Student: How does a minibinder grip a site made mostly of loops, where glycines and prolines offer backbone and small rings but few large side chains to hold? That is the problem on phosphatidylethanolamine-binding protein.

The target sequence is: MKITSKSFKHKEMIPKKFTCQGSDINPSLDIEEIPQGAKSLVLVMDDPDAPGGVWVHWVMYNIPITKTVEEDSSPGEEVINSFGKKSYGGPCPPSGTHRYYFKIYALDTKLELGKDVNLNDLKKAMQGHILDESQIVGLYKKE

The starting binder is: RTVEERVRAINRLMRRVRRKVRRRGNRLQEEAFEETVARINRALDAGDVTLADEIAYYLPPFERQ

Tutor: Such a surface can offer nonpolar packing and backbone hydrogen bonds, and this binder faces it with its second and third helices. All the structures and outcomes here are computed predictions, plausible but untested by experiment. Each variant is built on the current lead, the best design so far, and compared with it.

Student: What happens with Leu28His in helix 2 and Leu51Lys in helix 3 together?

Tutor: That variant ranks far worse. In the starting binder, Leu28 rests on the target's Ile80 and Asp116, and Leu51 on its Pro51. With both made polar, the binder cannot be placed reliably. Lost nonpolar packing may be responsible, but the pair does not tell us at which position.

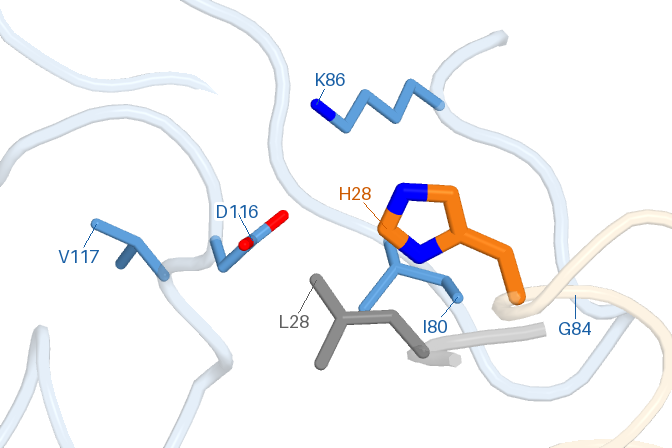
Leu28His is shown with the old side chain in gray, the new one in orange, and target residues including Ile80 and Asp116 in blue. Dashes in these pictures mark polar contacts in a single prediction; a bond that most other predictions lack is treated as absent in the text.

Student: What about Ile55Met, in helix 3?

Tutor: It ranks worse. Both side chains lie against the target's Pro51 and Gly52, so the contacts don't explain the drop. Perhaps flexible methionine fits that loop less snugly than branched isoleucine.

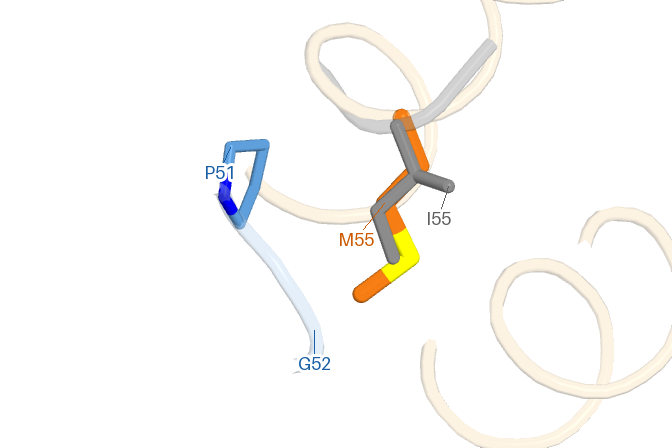
Ile55Met is shown beside target Pro51 and Gly52.

Student: And Gln29Thr, in helix 2?

Tutor: Far worse, with no dependable model of the complex. Binder Gln29 only grazes the target's Ile80 and Gly84, so lost contact is a thin explanation. Threonine branches close to the backbone and may suit this stretch of helix poorly.

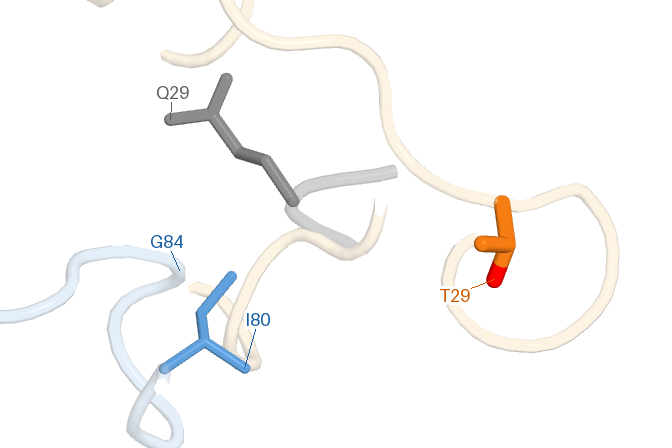
Gln29Thr is overlaid on the current lead's pose, near target Ile80 and Gly84.

Student: How does Arg39Lys, in the same helix, compare?

Tutor: It ranks about the same and is not kept. Binder Arg39 hydrogen-bonds to the backbone of target Gly53 and Val54 and leans on Gly53 and Trp55. Lysine keeps the Val54 bond and lies against Gly52. Elsewhere, binder Tyr57 reaches target Cys92, and binder Gln65 reaches target Lys85. Another long, positive hydrogen-bond donor seems acceptable here.

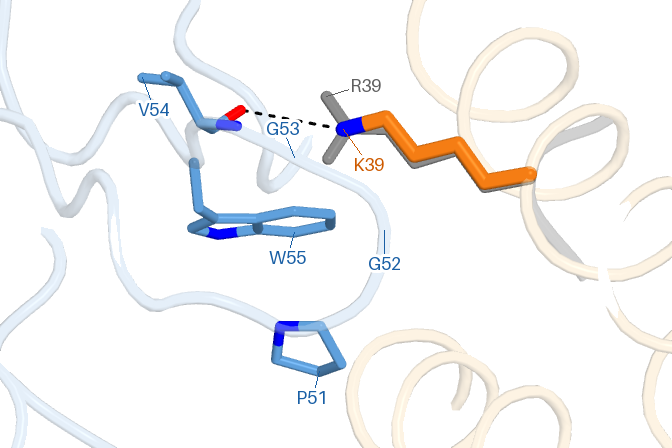
Arg39Lys is shown with the target stretch from Pro51 to Trp55.

Student: Suppose helix 3 takes Glu54Met and Tyr58Ile.

Tutor: The pair ranks far worse. Binder Glu54 touches target Pro51 and hydrogen-bonds to Ser95, while Tyr58 sits among the target's Pro51, Trp55, Phe83 and Pro94. The variant has no trustworthy placement. Losing the carboxylate, the broad ring or both could be the cause.

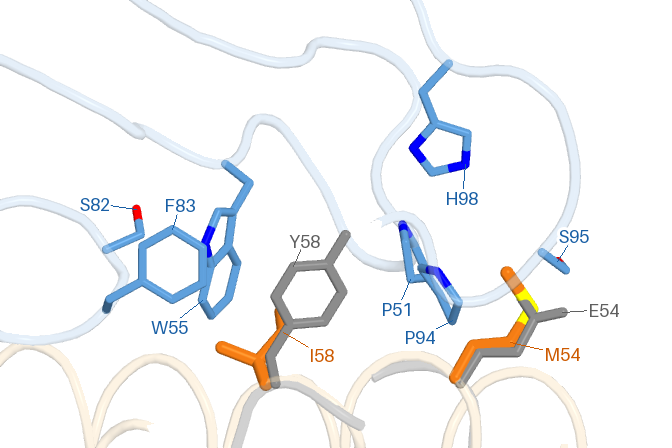
Glu54Met and Tyr58Ile are overlaid on the current lead's pose, with target residues including Pro51, Trp55, Phe83 and Ser95.

Student: What do Leu28Arg and Arg39Leu do together?

Tutor: They rank far worse. Binder Arg28 keeps leucine's partners and adds contact with target Asn118, a hydrogen bond to the Asp116 backbone and a salt bridge to Asp121. Binder Leu39 touches target Gly52 but cannot make arginine's backbone bonds. That loss may outweigh the gains, though Arg28 could carry its own cost.

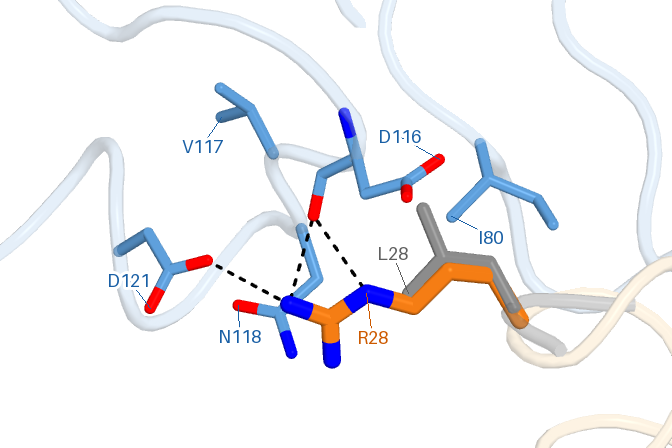
Leu28Arg is shown with target Ile80, Asp116, Val117, Asn118 and Asp121.

Student: And Glu54Tyr?

Tutor: This ranks far worse too. The ring spreads over the target's Pro51, Pro94 and Ser95, but glutamate's hydrogen bond to Ser95 disappears. Wider packing apparently does not replace what the carboxylate provides.

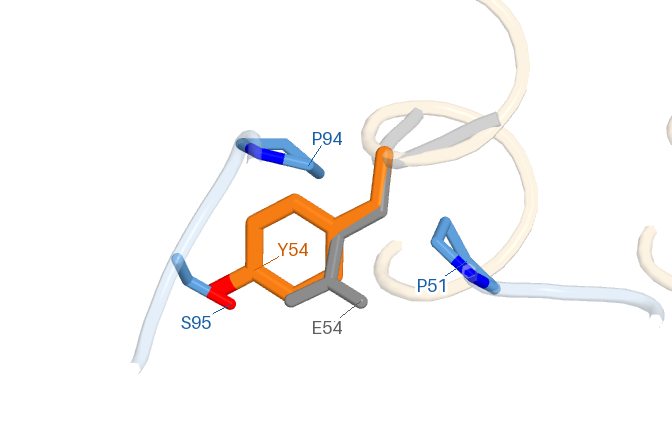
Glu54Tyr is shown beside target Pro51, Pro94 and Ser95.

Student: Where does Ile55Phe fall?

Tutor: It ranks far worse, and the binder's position becomes uncertain. Isoleucine lies directly on the target's Pro51 and Gly52, where there may be too little room for a rigid aromatic ring.

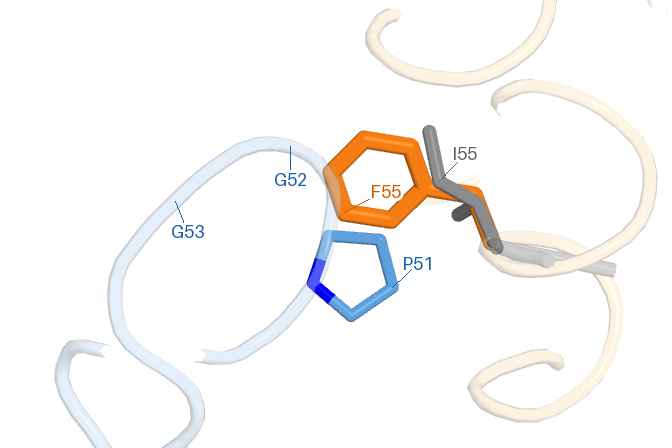
Ile55Phe is overlaid on the current lead's pose, beside target Pro51, Gly52 and Gly53.

Student: What about Leu51Lys alone?

Tutor: The ranking hardly moves, so leucine stays. Lysine only brushes the target's Pro51 and Gly52, and binder Ile55 loses touch with Gly52. New contacts elsewhere may compensate, including a hydrogen bond from binder Gln65 to the backbone of target Phe83. This tolerance suggests that Leu28His, alone or through the combination, drives the drop in the earlier pair.

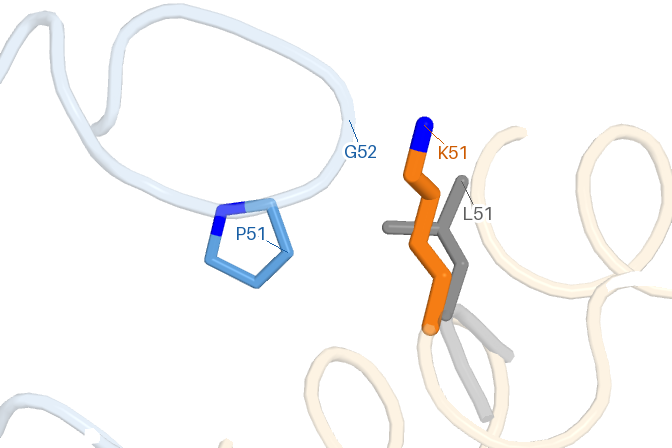
Leu51Lys is shown near target Pro51 and Gly52.

Student: And Phe62Ile, late in helix 3?

Tutor: That ranks worse. Binder Phe62 meets the target's Phe83, whereas isoleucine finds no consistent partner. The shorter side chain probably has trouble spanning the gap in this design.

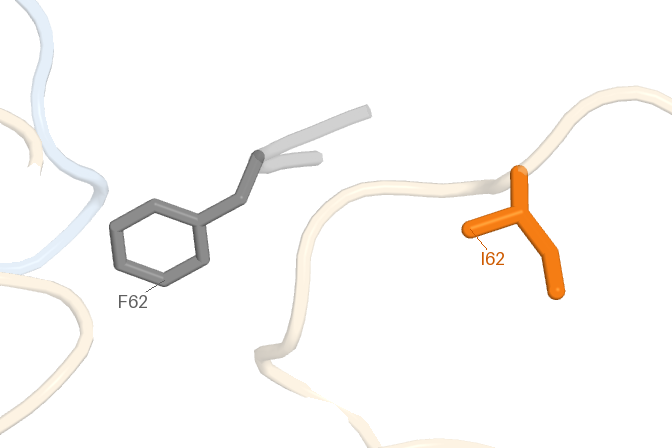
Phe62Ile is shown with the old binder overlaid on the new pose and no target residue near enough to draw.

Student: What if Phe62Ile comes with Ala32Val, in helix 2?

Tutor: The variant ranks better and becomes the current lead, carrying both substitutions. Binder Ala32 only skims the target's Asn81, Ser82 and Gly84, while valine settles against Ile80, Ser82 and Gly84. Binder Gln29 also gains packing on target Ile80, and Ile62 still lacks a steady partner. Since Phe62Ile alone ranks worse, the gain points to valine, which plausibly fills a space that alanine leaves open.

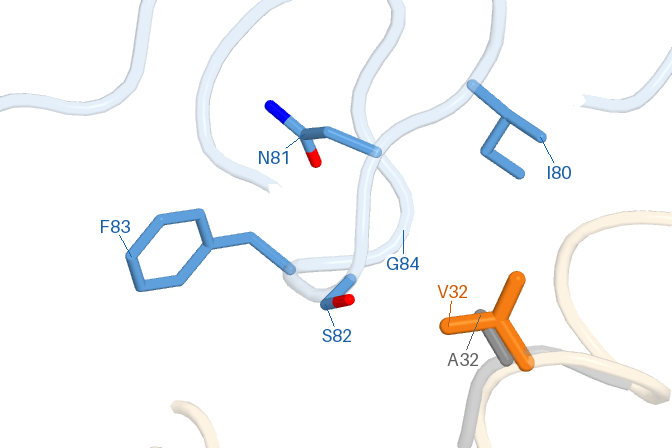
Ala32Val is shown with the target loop from Ile80 to Gly84.

Student: How does Gln29Leu fare on that design?

Tutor: It ranks better and is carried forward. In the design it replaces, Gln29 touches target Ile80 and hydrogen-bonds to the Gly84 backbone. Leucine trades these for packing against Gly84. Binder Ile62 now reaches target Phe83, and Gln65 lies against the target's Gly84 and Lys85. Unlike threonine, leucine favors helices, and it may help seat the binder along this loop.

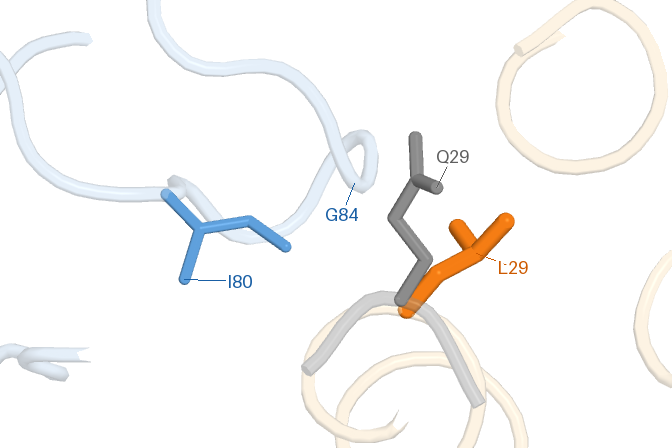
Gln29Leu is shown beside target Ile80 and Gly84.

Student: What about Ile55Val with Ile62Met?

Tutor: Together they rank far worse. Binder Val55 keeps target Pro51 but loses Gly52, and Met62 scarcely reaches the target's Phe83. Packing thins at both positions, so neither substitution can take the blame alone.

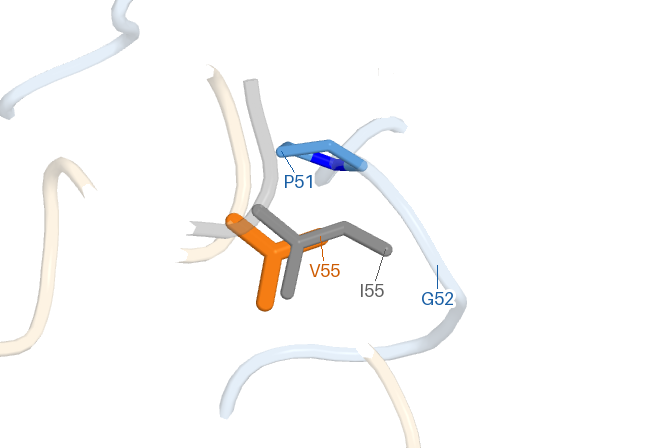
Ile55Val is shown beside target Pro51 and Gly52.

Student: And Pro61Ala, in helix 3?

Tutor: This ranks better and becomes the current lead. Both residues touch the target's Phe83. The difference appears at binder Tyr57, which gains a hydrogen bond to the backbone of target Cys92 and contact with Pro93. Proline lacks the amide hydrogen that a helix uses, so alanine may let the helix relax and position Tyr57 more favorably.

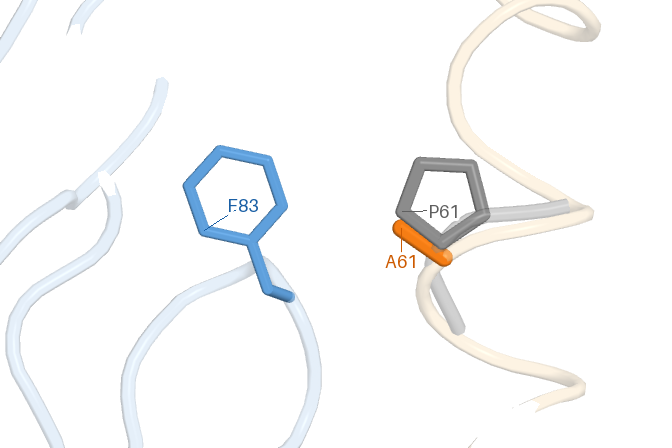
Pro61Ala is shown beside target Phe83.

Student: What does Leu28Trp do?

Tutor: It ranks far worse. Tryptophan keeps the target's Ile80 and Asp116, adds Val117 and Asn118, and hydrogen-bonds to Asp116. But binder Val32 loses target Ile80, and Tyr57 loses its bond to target Cys92 and its contact with Pro93. The bulky ring may shift the binder enough to disturb the other helix's fit.

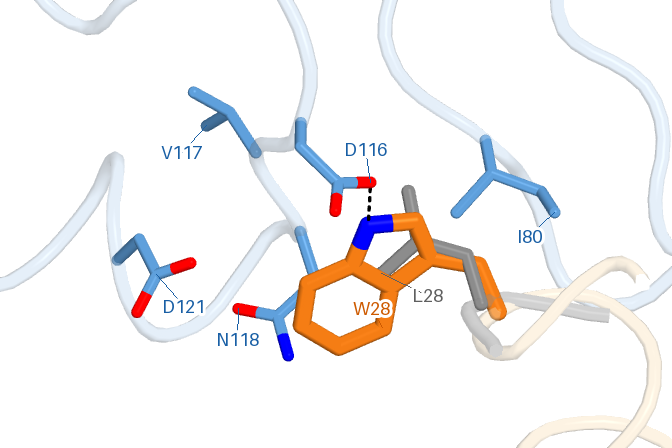
Leu28Trp is shown with target Ile80, Asp116, Val117, Asn118 and Asp121.

Student: And Leu28Phe?

Tutor: Worse than the current lead. Phenylalanine meets the same target residues as leucine, Ile80 and Asp116, yet binder Tyr57 again loses its hydrogen bond to target Cys92. This could be a milder form of the same crowding.

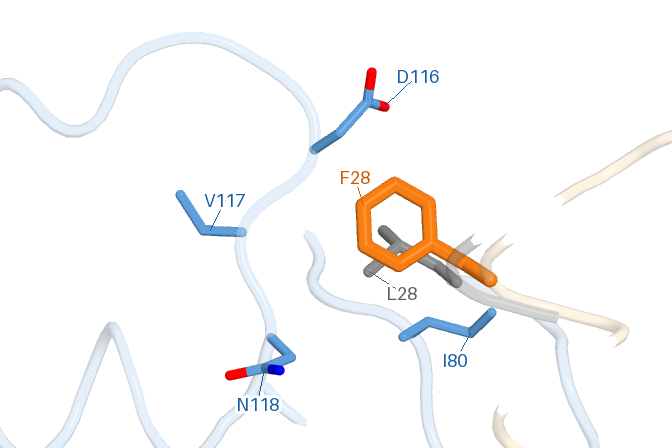
Leu28Phe is shown with target Ile80, Asp116, Val117 and Asn118.

Student: How about Glu54Met with Tyr58Arg?

Tutor: That variant ranks far worse. Binder Met54 keeps target Pro51 but loses the Ser95 bond. Binder Arg58 keeps target Trp55 and bonds to the Cys92 backbone, but gives up Pro51 and Pro94. Elsewhere, binder Thr36 leaves target Trp55, Arg39 shifts a backbone bond from target Gly53 to Gly52, and Tyr57 loses its bond to target Cys92. The disturbance spans both helices and cannot be assigned to either substitution.

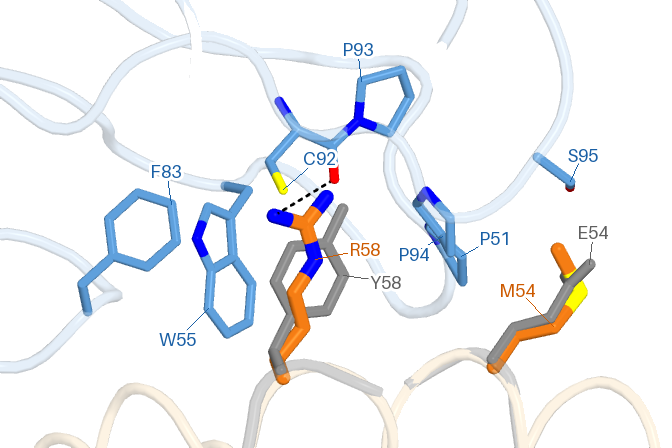
Glu54Met and Tyr58Arg are shown with target residues including Pro51, Trp55, Cys92, Pro94 and Ser95.

Student: Which design ranks best overall?

Tutor: The one carrying Gln29Leu, Ala32Val, Pro61Ala and Phe62Ile. It ranks far better than the start, and its interface is predicted with confidence.

Its sequence is: RTVEERVRAINRLMRRVRRKVRRRGNRLLEEVFEETVARINRALDAGDVTLADEIAYYLPAIERQ

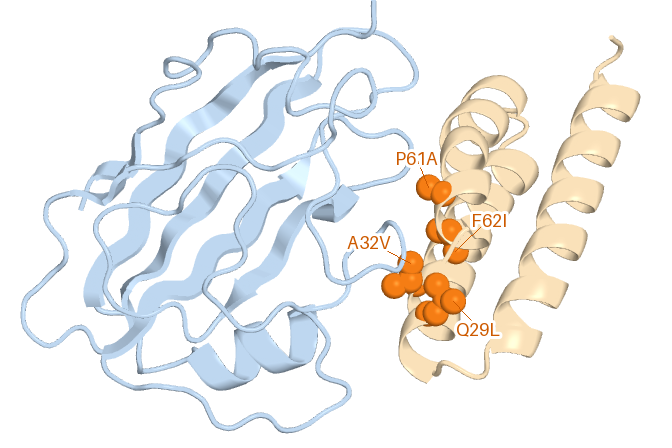
The whole final complex is shown with the target in pale blue, the binder in pale orange, and side chains that differ from the start as orange spheres.

Student: So what does this target want from a binder?

Tutor: On helix 2, the predictions favor moderately sized aliphatic side chains: Leu28 against target Ile80 and Asp116, with Leu29 and Val32 along the target loop from Ile80 to Gly84. Binder Thr36 rests on target Trp55, and position 39 suits arginine or lysine, donating hydrogen bonds to the backbone around target Val54.

On helix 3, they favor Glu54 bonded to target Ser95 and Ile55 fitted against target Pro51 and Gly52. Binder Tyr58 sits among the target's Pro51, Trp55 and Pro94, though no variant isolates its contribution. Alanine is preferred to proline at 61, perhaps because it helps Tyr57 bond to the backbone of target Cys92. Binder Ile62 meets target Phe83 without being shown to improve on phenylalanine, and position 51 tolerates lysine.

The predictions argue against aromatic rings at 28, 54 and 55, methionine at 55, and threonine at 29. They also caution against judging a substitution by its own new contacts, since a side chain that touches more of these loops can still cost the binder its fit elsewhere.